Biochemist: How does a binder cover exposed hydrophobic side chains while satisfying the backbone groups and lysines around them? That is the problem at this site on an MmcQ/YjbR family DNA-binding protein from Chitinophagaceae.

The target: MTIKYNSNVPTLIELHNAIKDALGGKYECSIIHDRWSINFKGTQCVLVKKTGMLGICVVPDEKKQIVDVDGVVPNYVLDRVVFGNFVTRLLLVAPWNKLEQEVASAIRAKLS

The starting minibinder, 74 residues long: ERERVNAFTEEFFDSPQFAEFEREFIEYFAAQGGRVSSADFLEFFFSFFASHDGFSAEMLEGARLARRYFRRYL

Predicted complex (target, then binder):
């Protein structure tokens, strides 16, 4: 999903701090290289890790005035399976959406 | 019923049994030489509910319905 902004798109650090403040007691929150290429290769993202199979990658994009909030697979081995397996991705849609909503709510509550 | 399938997946991925599933699947994936088809994944995933304890009758019924639903996409 995307969160649209008129101006003042949150920075990566602002996103990390807001998400960590809201969800850091439940999920591991870190700044890492975006190996899933949410926008394009070589950028950093905030990773919210629920399990090795369920995570959320958060990437700000000031040019588009959005924040991307997308489901990812944090574990490298599991990511290979999910990437190559359409039915596995379908099975994960609902738990990804639930986690995505938690992250988006944290961003909206902390960052206007 | 898509809503029941969604509720099942949300509940399972929140459950303590999911950590065990994840660990076992990583071992299975390695044993398969790093190649697992959609059909193989579904078989492994839904066999987990038959081979492990601690699932309610509602969860086992949810698993049965979800198995039928996802097999449509093979």
């Amino acid at each position: 999903m995307t969160i649209k902004y008129n101006s003042n798109v949150p920075t990566l650090i602002e996103l990390h701090n807001a998400i960590k403040d809201a969800l850091g007691g439940k999920y591991e929150c870190s700044i890492i290289h975006d190996r899933w290429s949410i926008n394009f290769k070589g950028t950093q993202c905030v990773l919210v890790k629920k399990t090795g199979m369920l995570g959320i990658c958060v990437v700000p994009d000031e040019k588009k005035q959005i924040v991307d909030v997308d489901g990812v697979v944090p574990n490298y081995v599991l990511d290979r399976v999910v990437f190559g397996n359409f039915v596995t991705r379908l099975l994960l849609v609902a738990p990804w959406n639930k986690l995505e909503q938690e992250v988006a709510s944290a961003i909206r509550a902390k960052l206007s | 019923e898509r809503e029941r399938v969604n509720a099942f997946t949300e509940e399972f991925f929140d459950s303590p049994q999911f950590a065990e599933f994840e660990r076992e699947f990583i071992e299975y994936f390695a044993a398969q030489g790093g190649r697992v088809s959609s059909a193989d994944f579904l078989e492994f995933f839904f066999s987990f509910f038959a081979s492990h304890d601690g699932f309610s009758a509602e969860m086992l019924e949810g698993a049965r319905l979800a198995r039928r639903y996802f097999r449509r996409y093979l």

Structural biologist: Binder helix 1 lies against the target's Leu91, Ala94 and Pro95, helix 2 covers its Met53, Leu78 and Val81, and helices 3 and 4 meet around its Val87. All structures and binding effects here are computed and would need confirming by experiment.

Biochemist: What happens with the binder mutations F18L/S38L/F70W?

Structural biologist: The modelled interface deteriorates sharply. Originally, Phe18 rests on the target's Thr51 and Met53, Ser38 hydrogen-bonds to its Asn85, and Phe70 covers its Val87, Leu90 and Leu91. This candidate cannot be placed reliably, so its contacts are unknown and no single mutation can be blamed.

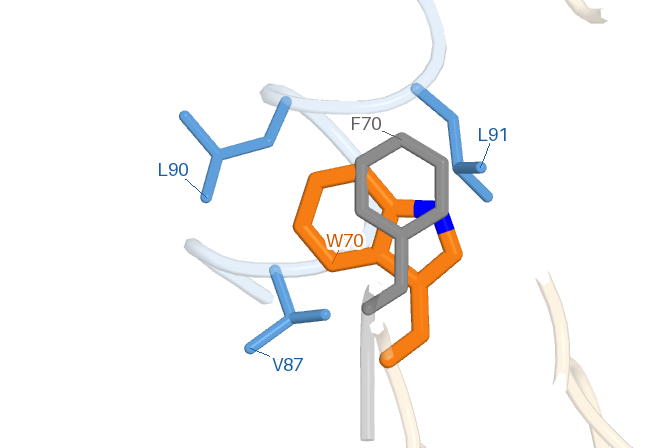
F70W beside target Val87, Leu90 and Leu91, with the old side chain gray, the new one orange and target residues blue. Throughout, dashed lines are the polar contacts of just the one model drawn; the text counts only contacts that most of the models share.

Biochemist: And F70G alone?

Structural biologist: It makes the modelled interface deteriorate. Glycine only grazes target Val87, giving up the ring's hold on the neighbouring leucines. Lost hydrophobic cover is the likely cost, and glycine may also loosen helix 4.

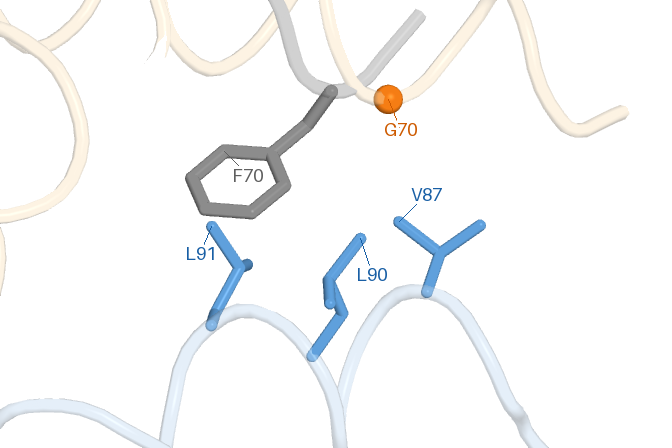
F70G with target Val87, Leu90 and Leu91.

Biochemist: What about T9A, in helix 1?

Structural biologist: The modelled interface deteriorates. Threonine reaches both Leu91 and Pro95 of the target, whereas alanine reaches only the proline. Binder Phe41 picks up the leucine, apparently without making up for the smaller side chain.

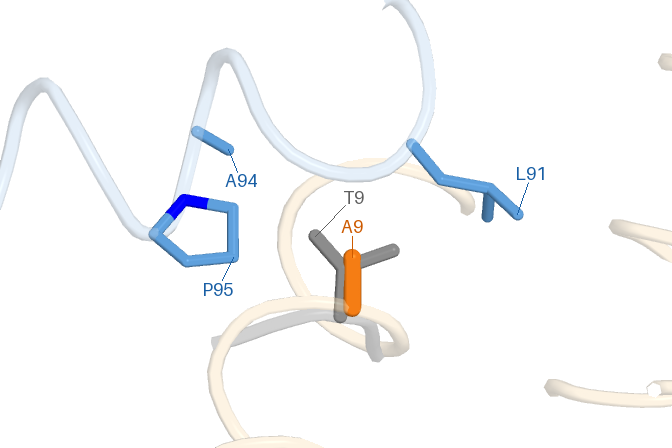
T9A with target Leu91, Ala94 and Pro95.

Biochemist: How does E22L fare in helix 2?

Structural biologist: Here too the modelled interface deteriorates. Glutamate hydrogen-bonds to the target's loop backbone at Gly52 and Met53. Leucine still touches target Leu78 but cannot form those bonds, suggesting that this loop needs a polar partner.

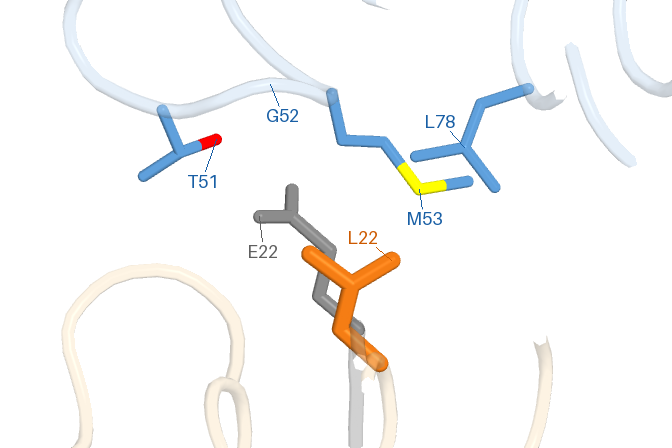
E22L with target Thr51, Gly52, Met53 and Leu78.

Biochemist: What does E58F do in helix 4?

Structural biologist: The modelled interface deteriorates greatly. Glu58 has no lasting contact with the target, and the candidate has no dependable placement, so contacts do not explain the result.

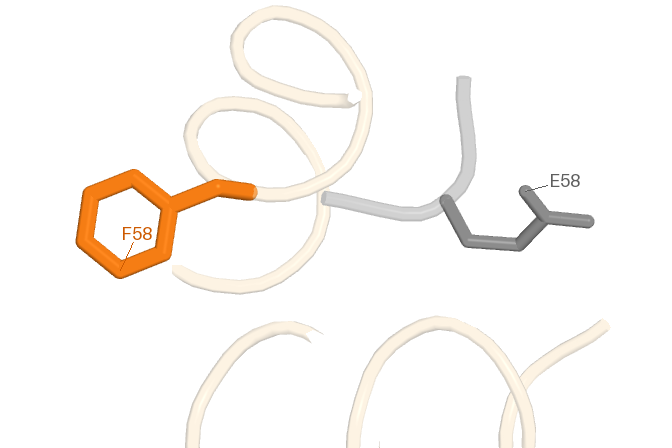
E58F laid onto the earlier design's pose, with no target residue close enough to draw.

Biochemist: And S38D, in helix 3?

Structural biologist: The modelled interface improves, and this becomes the working design. Serine hydrogen-bonds to target Asn85 and touches Val87. Aspartate bonds to that asparagine through its own backbone, and adds hydrogen bonds to the target's Thr88 side chain and the backbone of Phe86, Val87 and Thr88. These residues begin a helix, where free amide groups and a partial positive charge suit a carboxylate, so Asp38 probably acts as a cap.

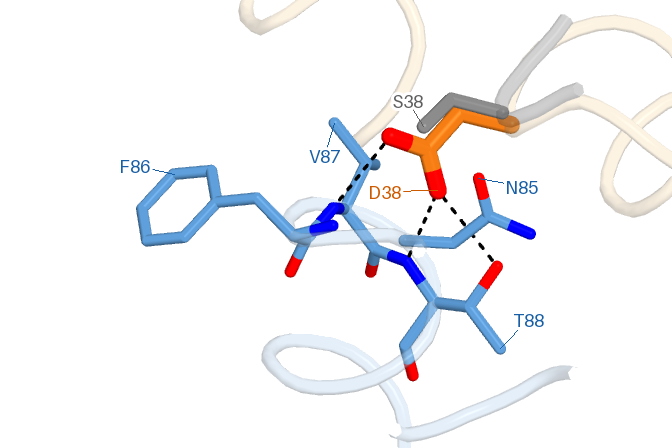
S38D with target Asn85, Phe86, Val87 and Thr88.

Biochemist: With Asp38 in place, what does E43R do?

Structural biologist: It causes the modelled interface to deteriorate markedly. Neither side chain at this helix 3 position holds a target contact. Elsewhere, binder Phe13 loses target Leu91 and binder Tyr73 loses target Leu90. Reversing the charge may shift the helices, but the cause is unclear.

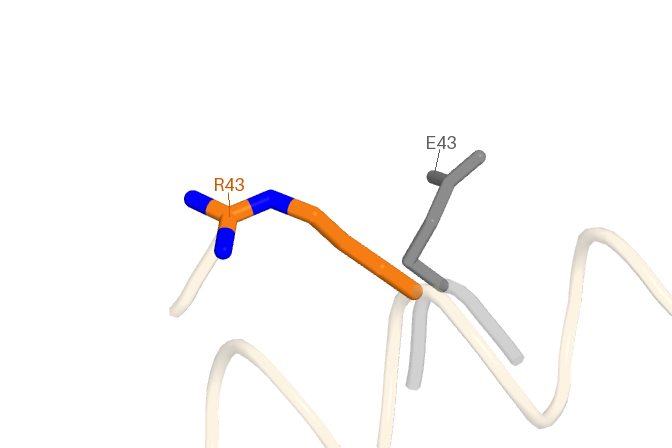
E43R, with no target residue near enough to draw.

Biochemist: How about F13N/F41L/F45Y?

Structural biologist: The modelled interface deteriorates severely. Phe13 spans the target's Met53, Leu54, Leu91, Leu92 and Pro95; asparagine covers less of that patch, though it hydrogen-bonds to target Lys50. Leu41 exchanges the target's Met53 and Thr88 for Asn85, while Tyr45 stays on its Leu91. Binder Asp38 also loses some bonds, and these effects cannot be separated.

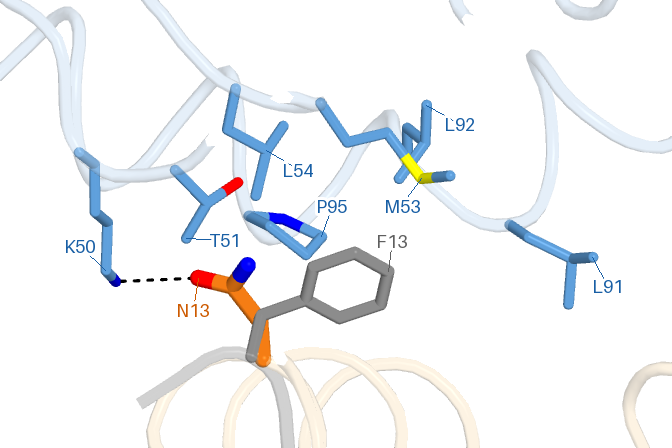
F13N with target Lys50, Met53, Leu54, Leu91, Leu92 and Pro95.

Biochemist: What about F41Q by itself?

Structural biologist: That is enough for the modelled interface to deteriorate sharply. Glutamine hydrogen-bonds to target Thr88 but lacks the ring's contact with target Met53, and binder Asp38 loses its bonds to that threonine. A polar group here may both sacrifice packing and disturb the cap.

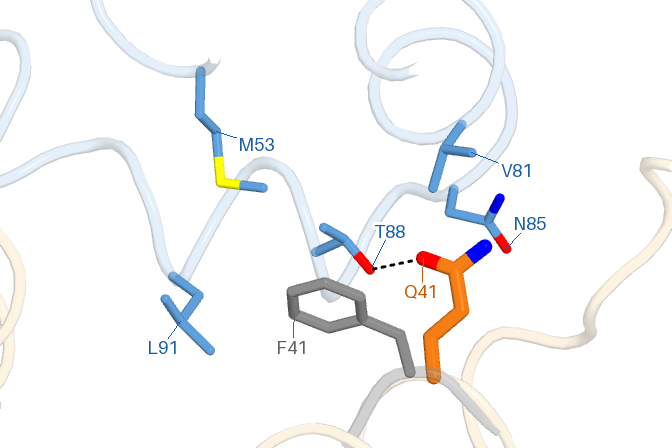
F41Q with target Met53, Val81, Asn85, Thr88 and Leu91.

Biochemist: And A30R, in helix 2?

Structural biologist: The modelled interface is essentially unchanged, so alanine stays. It has no persistent target contact, and arginine merely brushes target Val77, as might be expected at the rim.

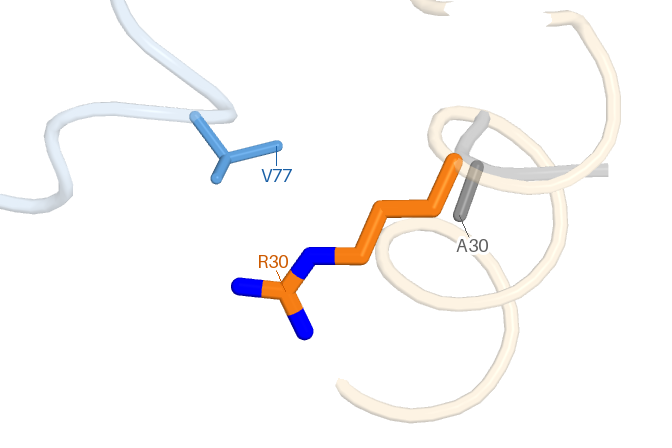
A30R with target Val77.

Biochemist: What comes of F13W?

Structural biologist: The modelled interface deteriorates greatly. Tryptophan keeps most of phenylalanine's partners but loses target Leu91. Binder Thr9 also comes off the target's Leu91 and Pro95, and binder Glu22 loses its bond to the backbone of target Met53. The larger ring seems to push its neighbours out of position.

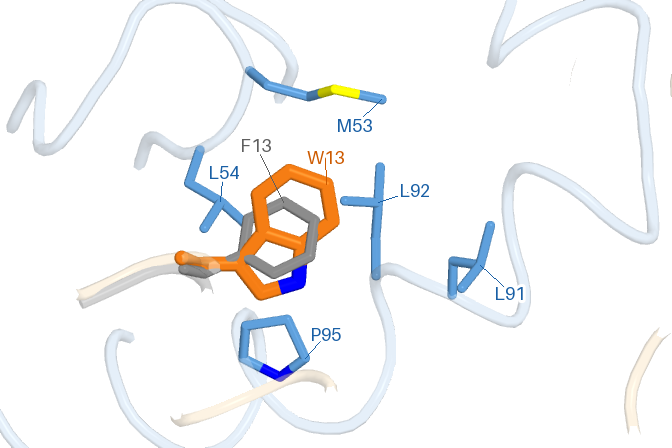
F13W with target Met53, Leu54, Leu91, Leu92 and Pro95.

Biochemist: How does the candidate F29E/D38L/Y73F do?

Structural biologist: Its modelled interface deteriorates steeply. Phe29 covers the target's Val77 and Val81; glutamate keeps only Val77 and brings charge to a nonpolar surface. Leu38 still touches target Asn85 and Val87 but forfeits the capping bonds. Phe73 retains tyrosine's contacts with target Val87 and Leu90, making the other two mutations likelier causes.

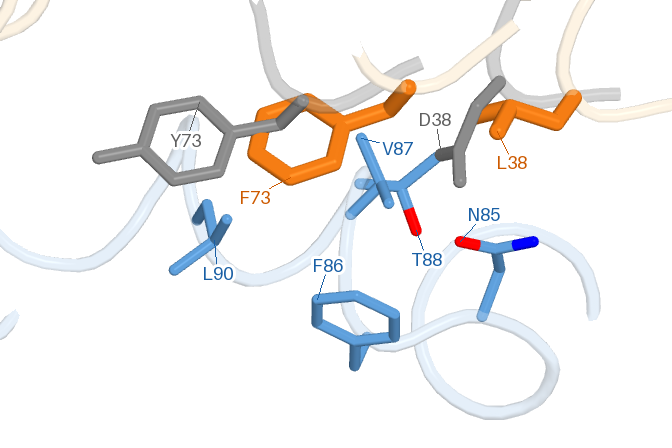
D38L and Y73F with target Asn85, Phe86, Val87, Thr88 and Leu90.

Biochemist: And F25M/L42F/F45N?

Structural biologist: Again the modelled interface deteriorates by a wide margin. Met25 keeps the target's Leu78 but trades its Val81 for Met53, and Phe42 stays on its Val87. Asn45 scarcely reaches target Leu91, where phenylalanine sits. Lost aromatic packing is a plausible reason, though no mutation is isolated.

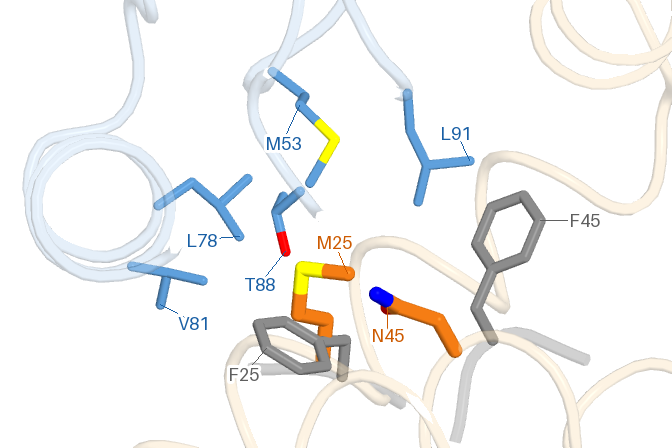
F25M and F45N with target Met53, Leu78, Val81, Thr88 and Leu91.

Biochemist: What happens with E10V/F13A/F18M?

Structural biologist: The modelled interface improves, and all three join Asp38 in the working design. Val10 keeps glutamate's contacts with the target's Ala94 and Lys98 and adds its Pro95. Ala13 retains only that proline from phenylalanine's broad patch, while Met18 preserves the contacts with target Thr51 and Met53. Binder Glu22 gains a hydrogen bond to target Thr51, and binder Ile26 reaches target Val77.

Phe13 is therefore dispensable in this combination. Perhaps small, helix-friendly alanine, nonpolar valine and flexible methionine let the helices settle better, but the credit belongs to the set.

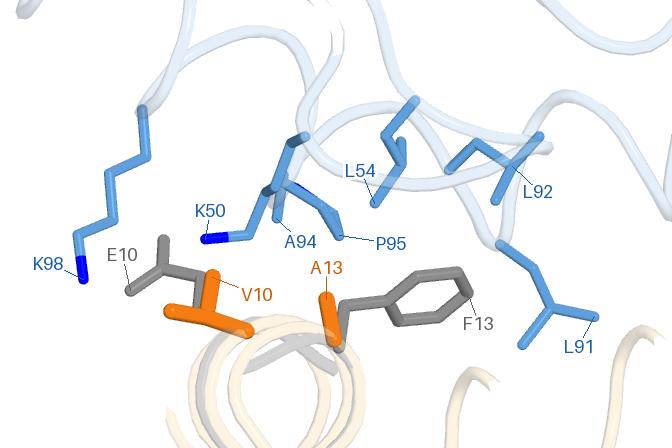
F13A and E10V with target Lys50, Leu54, Leu91, Leu92, Ala94, Pro95 and Lys98.

Biochemist: On that background, what does F70Y do?

Structural biologist: The modelled interface holds about level, and Phe70 stays. Tyrosine covers the same target residues, Val87, Leu90 and Leu91, and adds a hydrogen bond to the Leu90 backbone. Binder Phe45 meanwhile loses target Leu91, which may offset any gain.

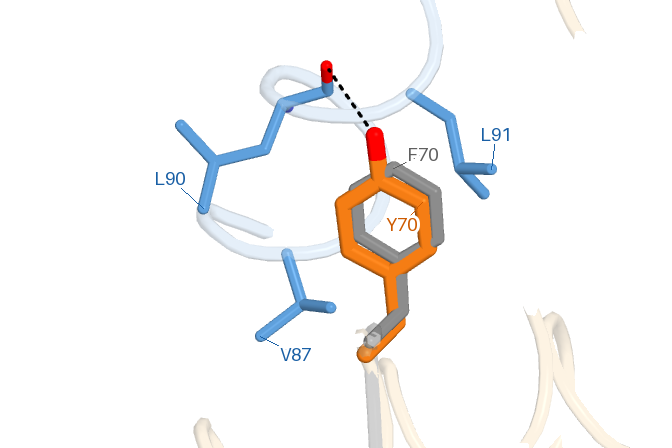
F70Y with target Val87, Leu90 and Leu91.

Biochemist: And Y73F alone?

Structural biologist: It leaves the modelled interface much the same and is not carried forward. Either ring lies against target Val87 and Leu90, so the hydroxyl appears to contribute little.

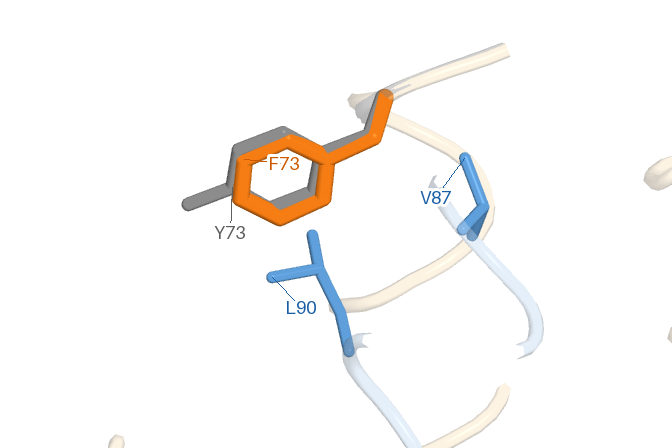
Y73F with target Val87 and Leu90.

Biochemist: What about N6M/D38L/F70Y?

Structural biologist: The modelled interface deteriorates heavily. Met6 touches target Ala94 just as asparagine does, and Tyr70 keeps phenylalanine's packing. Leu38, however, loses aspartate's hydrogen bonds to target Asn85 through Thr88. That is the likeliest cause: every candidate with Leu38 fares far worse, although it always comes with other mutations.

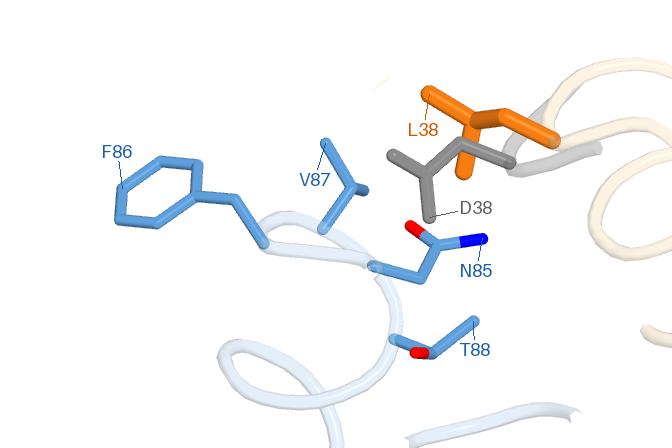
D38L with target Asn85, Phe86, Val87 and Thr88.

Biochemist: Which design comes out best overall?

Structural biologist: The one carrying E10V/F13A/F18M/S38D. Its modelled interface improves greatly over the start and is predicted with confidence.

Its sequence: ERERVNAFTVEFADSPQMAEFEREFIEYFAAQGGRVSDADFLEFFFSFFASHDGFSAEMLEGARLARRYFRRYL

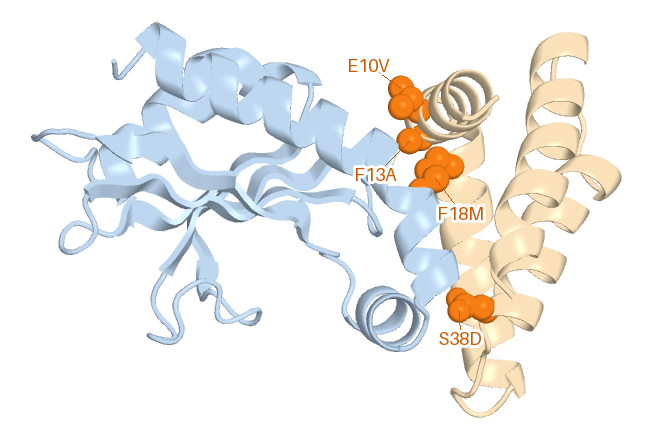
The final complex, with the target pale blue, the binder pale orange and side chains that differ from the start as orange spheres.

Biochemist: So what does this target want from a binder?

Structural biologist: The predictions favor a hydrophobic face with carboxylates placed against exposed target backbone: Asp38 at the helix beginning with target Phe86, and Glu22 at the target's Gly52 and Met53 loop. Binder Asp14 forms salt bridges with target Lys50 and Lys98, though it is never varied.

They also favor phenylalanine at binder position 41, threonine over alanine at 9, and either phenylalanine or tyrosine at 70 and 73. Binder Phe25, Phe29 and Phe45 cover nonpolar patches, but the evidence for them comes only from combined mutations, as does the preference for Val10, Ala13 and Met18.

The predictions argue against replacing the backbone-binding carboxylates with leucine, and against tryptophan at 13, glutamine at 41 or glycine at 70. They also favor keeping binder Glu43 and Glu58, since a position without steady target contacts is not necessarily free to change.